Client: My target is holo-ACP synthase from Actinomyces: MCRSASGTAGSCAYLPVVGRRRRPVAGPRPTGPQDAAPLPEGLRHTGVVIVAVGTDVVEVARLAARLERHPGLQDRLFTTRERELCAGRPRSLAARLAAKEAVLKALGSALAHGPQRSPAAPPTGWRLTDIEVSTPPGAVPGLRLQGVTAQVAQAAGVRHWHLSLSHEGALALAFVVAEGDAPR

My starting minibinder is: DFDVIAVLAYFKYFGIPHGPNNPEGLRRRRDFLQRLLRDDDLDDEDRSEVESILAEVDERMKRL

The two are predicted to dock like this:
């Protein structure tokens, strides 16, 4: 759903189709004044769309044991900022790995539905530290992409990332939404 | 150079499901996977997964 049927809102619900996946994008209907004014036919859709979603689950003890067995692996998986923030907190590290893998799942899904297929081999410079979970003090975690992974996301049409982290028992989970502009 | 987990995730989510099936693309994927098998940071679970993906690549190469 876009912020309304117009503005930067695109055709998020382009056409209701009987049997086209469950039901409309909505929970409760928006009640704002913008409900009343569809865009003129000559205007382009200026909305927000979901390009892809991704989720991943990481077992905390398994990751912790793996990091103990393989010196230097932590530097390959996590940025310095992430390692400092999560020092001594294996659940927090596991959640961040899950977030990085969820981003990759979302990007793979986005490219599968686009005109361009994934390359046969990883691009030069492909690394997980180009996906960083940022956690400003007092704020919810977010995502910062850079390097080759950011270029792939941009080519897939992603403008913004949304992240939710959780843990339960032995598992850490991440869920991401890749948001972009409505297609033309 | 490359990170084992990033490359494995790449093959899981990009390279095998959505990559090209031409001989050059399959050979490049095989070459990367074979290098992964020699990485000291590869644990038994990831090694088993790499071997499974490599078998799939080899099977696709036989059909070319």
């Amino acid at each position: 759903m876009c912020r309304s049927a117009s503005g930067t809102a695109g055709s998020c619900a382009y056409l209701p189709v009987v049997g086209r996946r469950r039901r409309p994008v909505a929970g409760p209907r928006p009640t704002g004044p913008q409900d009343a004014a569809p865009l003129p036919e000559g205007l382009r859709h200026t909305g927000v769309v979901i390009v892809a979603v991704g989720t991943d689950v990481v077992e905390v003890a398994r990751l912790a044991a793996r990091l103990e067995r393989h010196p230097g692996l932590q530097d390959r998986l996590f940025t310095t900022r992430e390692r400092e923030l999560c020092a001594g907190r294996p659940r927090s590290l596991a959640a961040r790995l899950a977030a990085k893998e969820a981003v990759l799942k979302a990007l793979g899904s986005a490219l599968a539905h686009g005109p361009q297929r994934s390359p046969a081999a990883p691009p030069t410079g492909w690394r997980l530290t180009d996906i960083e979970v940022s956690t400003p003090p007092g704020a919810v975690p977010g995502l910062r992409l850079q390097g080759v992974t950011a270029q792939v996301a941009q080519a897939a049409g992603v403008r913004h990332w949304h992240l939710s982290l959780s843990h339960e028992g032995a598992l850490a989970l991440a869920f991401v939404v890749a948001e972009g502009d409505a297609p033309r | 150079d490359f990170d084992v987990i990033a490359v494995l995730a790449y093959f899981k989510y990009f390279g095998i499901p959505h990559g090209p099936n031409n001989p050059e693309g399959l050979r490049r994927r095989r070459d990367f996977l074979q290098r992964l098998l020699r990485d000291d940071d590869l644990d038994d679970e990831d090694r088993s997964e790499v071997e499974s993906i490599l078998a799939e690549v080899d099977e696709r190469m036989k059909r070319l």

Consultant: All structures and effects here come from a computational model, so they are plausible but unmeasured.

Client: What does G25E do in the binder's second helix?

Consultant: G25 only grazes target A120. Computed binding is essentially unchanged. The glutamate also just brushes A120 and finds no charged partner, so the starting design remains the reference.

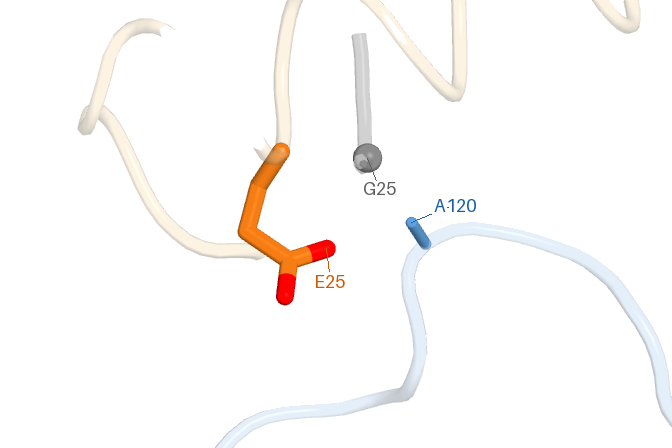
G25E near target A120, with the old side chain gray, the new one orange and target residues blue. The close-ups each come from a single predicted structure, whose polar contacts are dashed; a bond that most other predictions lack is treated as absent in the text.

Client: What about Y10N and F11W in helix 1, with loop substitutions D39Y and D40Y?

Consultant: Y10 lies against the target's P119–P123 loop and W126, hydrogen bonding to the backbone of P119 and A121. F11 touches target P122, D39 pairs with target R76, and D40 makes a backbone hydrogen bond to target H70. The variant is predicted to destabilize the complex. No reliable pose emerges. Losing the ring at position 10 may matter, but so may the other substitutions.

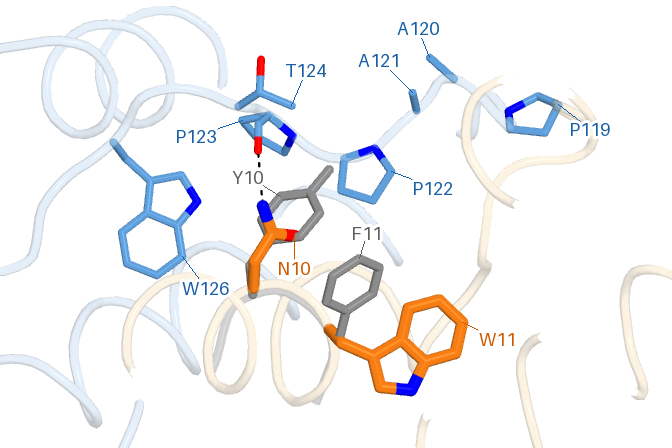
Y10N and F11W beside target P119–T124 and W126.

Client: And F14E alone, in helix 1?

Consultant: F14 nestles among target L104, L107, G108, L111, S118 and W126. Computed binding goes down. The binder's placement becomes uncertain, probably because burying a carboxylate in this largely hydrophobic pocket costs it its water without supplying a partner.

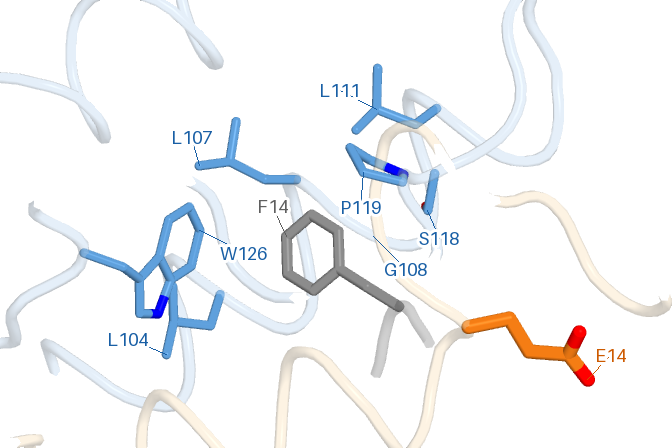
F14E overlaid on the reference pose, with target L104, L107, L111 and W126.

Client: How does D41Y fare, in the loop before helix 3?

Consultant: D41 contacts target H70 and R76, forming a salt bridge with the arginine. Expected affinity stays about level. Tyrosine still touches both and adds a backbone hydrogen bond to target R66, perhaps offsetting the lost charge pair. The reference stands.

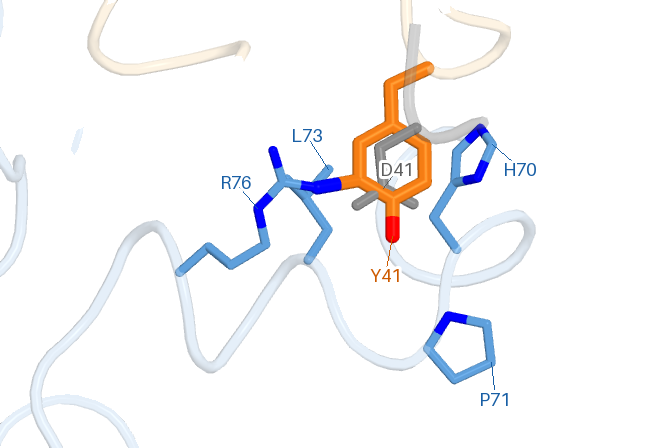
D41Y with target H70, P71, L73 and R76.

Client: Suppose I combine D3K, H18F, R28N and D46E?

Consultant: Loop residues D3 and H18 meet target R76 and A112 respectively, D3 through a salt bridge. R28 in helix 2 has no lasting contact, while D46 in helix 3 pairs with target R66. This combination is expected to reduce affinity. It yields no dependable pose. Lysine could be repelled by R76, though its effect cannot be separated from the rest.

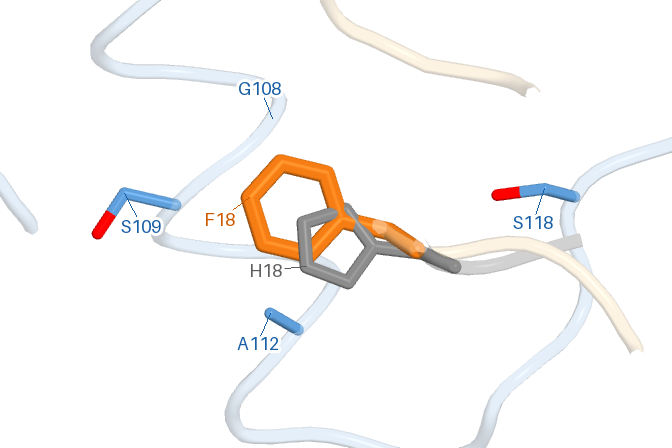
H18F near target G108, S109, A112 and S118.

Client: What happens with A6G, Y10F, H18Y and G25D?

Consultant: A6, in helix 1, touches target W126 and R127 and bonds to W126 through the backbone. Y10 holds the target's proline-rich loop, H18 rests on target A112, and G25 skims target A120. Computed binding goes up, making this variant the reference.

G6 keeps the backbone bond. F10 gives up the tyrosine's hydrogen bonds but still covers target P119, A121, P122 and W126. Y18 spreads across target G108, S109 and A112, and D25 forms a salt bridge with target R117. Those last additions plausibly help, although no substitution can be credited individually, and glutamate at 25 made no such bridge earlier.

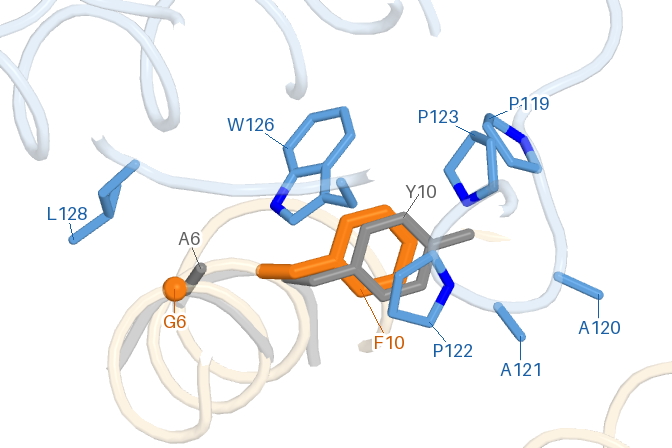
Y10F and A6G with target P119–P123, W126 and L128.

Client: From there, what about D3Y and F10P?

Consultant: D3 pairs with target R76 and touches R127, while F10 covers the target's proline-rich loop and W126. The prediction is a severely destabilized complex. The model cannot settle on a pose. Proline removes the ring and lacks the backbone NH a helix needs, which makes it a likely contributor, but D3 loses its charge too.

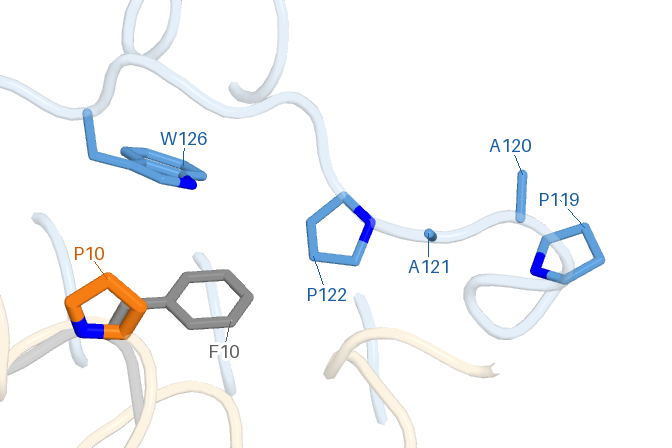
F10P beside target P119–P122 and W126.

Client: And F14W with D25N?

Consultant: F14 now touches target L107, G108, L111, P119, W126 and V152, and D25 pairs with target R117. Computed binding drops. W14 stays in the pocket and even hydrogen bonds to the backbone of target L104, but neutral N25 loses the salt bridge, and binder D43 loses its own with target R66. Lost charge pairing or crowding by tryptophan could be responsible.

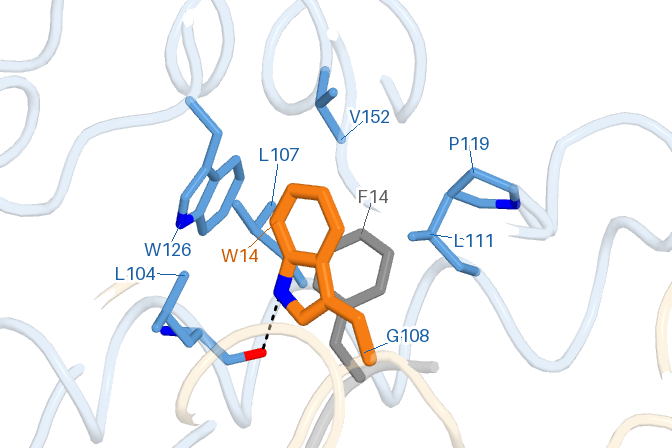
F14W among target L104, L107, G108, L111, P119, W126 and V152.

Client: Does Q34R in helix 2 change anything?

Consultant: Q34 makes no sustained contact with the target. Predicted stability is much the same. Arginine makes none either, suggesting this position lies outside the interface, and the reference is kept.

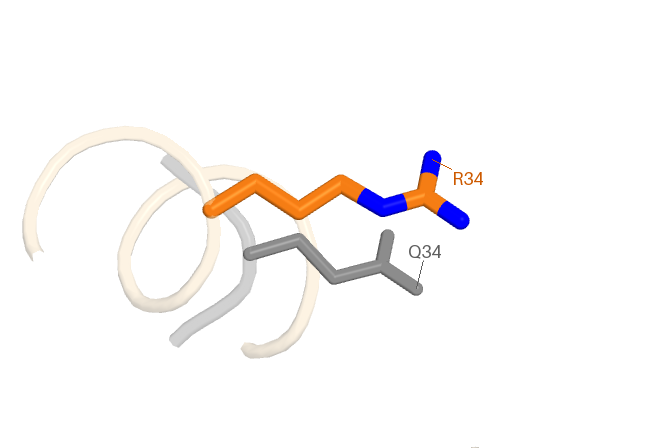
Q34R, with no target residue close enough to show.

Client: What of the helix 1 neighbors Y13H and F14I?

Consultant: Y13 lies against target E101, L104 and K105, and F14 occupies the hydrophobic pocket. Together the substitutions are expected to enhance affinity greatly, and the variant becomes the reference.

H13 keeps those neighbors and adds a hydrogen bond to E101. I14 touches less than phenylalanine did, just target G108 and W126, while binder F11 gains contact with target A121. Smaller side chains may let the helix seat better, but neither substitution appears alone, and the contacts do not fully explain so large a gain.

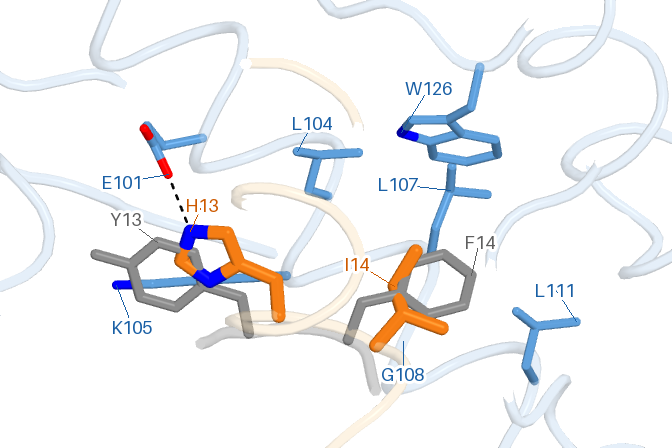
F14I and Y13H with target E101, L104, K105, G108 and W126.

Client: How about V7F, Y18V, P20Q and D44H?

Consultant: V7 in helix 1 touches target P122. Loop residue Y18 covers target G108, S109 and A112 and makes a backbone bond to S118. P20 rests on target A120, and D44 in helix 3 grazes target H70. Computed binding falls sharply. F7 reaches target A121 as well as P122, but V18, Q20 and H44 hold nothing steadily. The binder shifts and G6 loses its bond to target W126, so the loop at 18 and 20 may have helped position it.

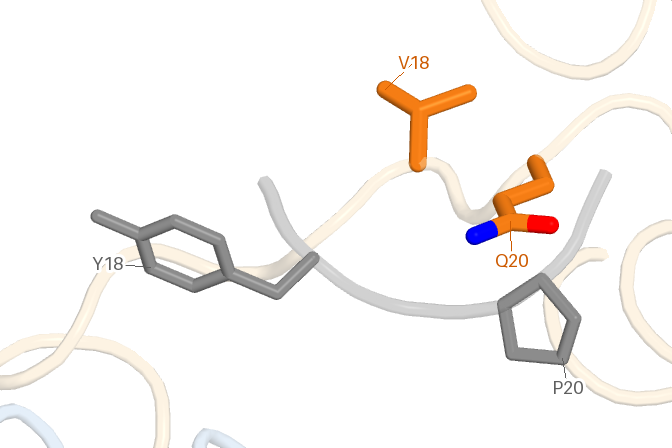
Y18V and P20Q in an overlay of the two binders, with no target residue close enough to show.

Client: And P20V, R29Y, D43Q and E45P?

Consultant: P20 and helix 2's R29 both touch target A120. D43 pairs with target R66 and touches H70, and E45 in helix 3 forms salt bridges with target R62, R66 and R69. These substitutions are predicted to destabilize the complex. V20, Q43 and P45 disengage, Y29 merely brushes target P119, and the binder moves. Removing acids from the arginine cluster is a reasonable suspect, and new contacts near the binder's N-terminus apparently fail to compensate.

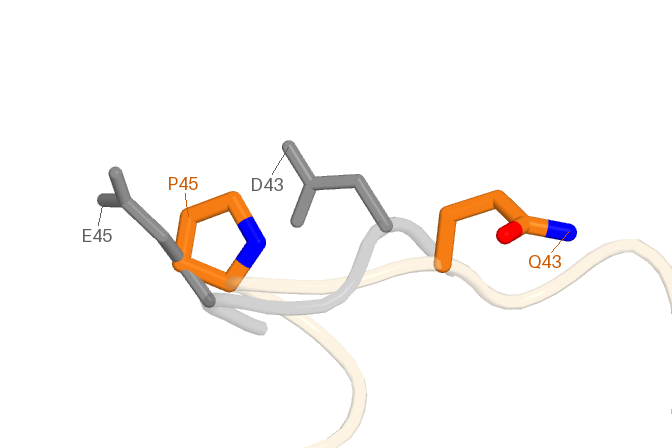
E45P and D43Q in an overlay of the two binders, with no target residue close enough to show.

Client: What follows from F10W, R28N, D41E and D44N?

Consultant: F10 sits on the target's proline-rich loop, and D41 pairs with target R76. R28 skims target A120 and A121, as D44 does target H70. Expect a large reduction in affinity. W10 adds target A120 and P123 to its contacts, but N28, E41 and N44 have no steady partners. Since D41Y dropped the same salt bridge without predicted cost, that loss seems an insufficient explanation. Tryptophan's bulk may contribute, but the cause is unresolved.

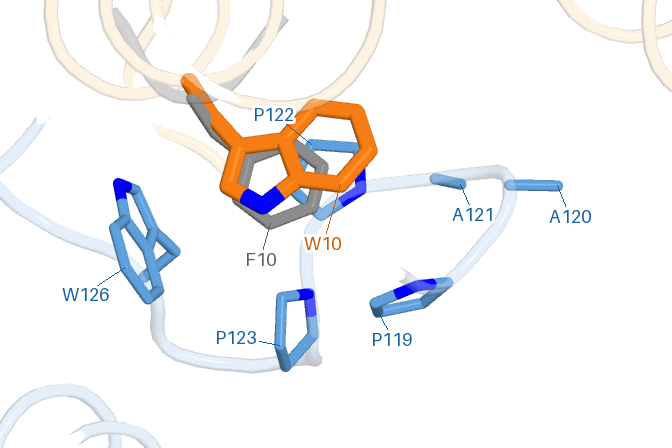
F10W against target P119–P123 and W126.

Client: What does A9M do in helix 1?

Consultant: A9 scarcely reaches target L104 and L128. The substitution is predicted to stabilize the complex, and it joins the reference. Methionine packs against both leucines and target E101, so its long, flexible, nonpolar side chain probably fills space alanine left empty. The gain comes even though binder D3 and D41 lose their salt bridges to target R76.

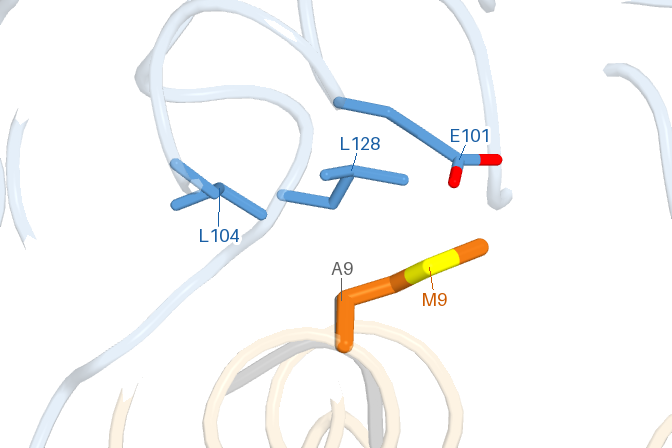
A9M with target E101, L104 and L128.

Client: And D3Y, K12N, Y18Q and P20F?

Consultant: D3 touches target R127 and hydrogen bonds to the backbone of L128. K12 in helix 1 pairs with target E101, Y18 covers target G108, S109 and A112, and P20 meets target R117 and A120. Computed binding goes down steeply. No trustworthy pose remains, perhaps because several separate footholds change at once.

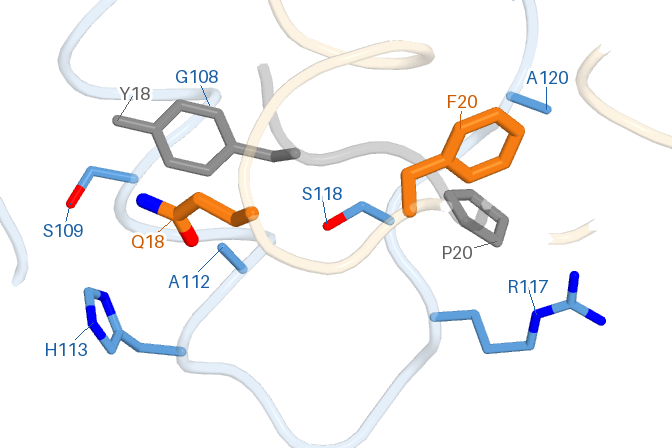
Y18Q and P20F overlaid on the reference pose, near target G108, S109, A112, R117 and A120.

Client: Which design comes out best overall?

Consultant: The one carrying A6G, A9M, Y10F, Y13H, F14I, H18Y and G25D: DFDVIGVLMFFKHIGIPYGPNNPEDLRRRRDFLQRLLRDDDLDDEDRSEVESILAEVDERMKRL

Its modelled interface is confident, and its expected affinity is far above that of the starting design.

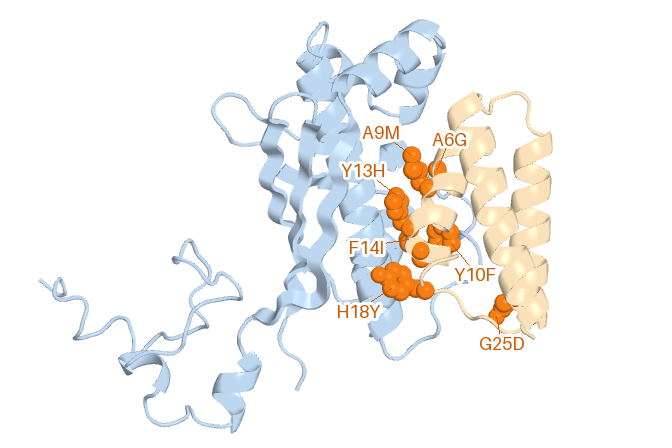
The final complex, with the target pale blue, the binder pale orange and the substituted side chains as orange spheres.

Client: So what does this target want from a binder?

Consultant: The predictions favor a largely nonpolar face on helix 1. That means a long hydrophobic side chain at 9 for target L104 and L128, phenylalanine at 10 against the proline-rich loop, and a compact hydrophobe at 14 beside G108 and W126. Binder H13 and K12 supply polar partners for target E101, while G6 keeps a backbone bond to W126.

Around that core, they favor Y18 on target G108, S109 and A112, P20 by A120, aspartate at 25 for R117, and acids at 43, 45 and 46 facing R62, R66 and R69. Position 34 looks tolerant, and salt bridges to R76 look dispensable.

They argue against a buried charge at 14. With less certainty, because the substitutions came in groups, they also disfavor proline or asparagine at 10, tryptophan at 10 or 14, replacing Y18 and P20, and stripping acids from the arginine cluster.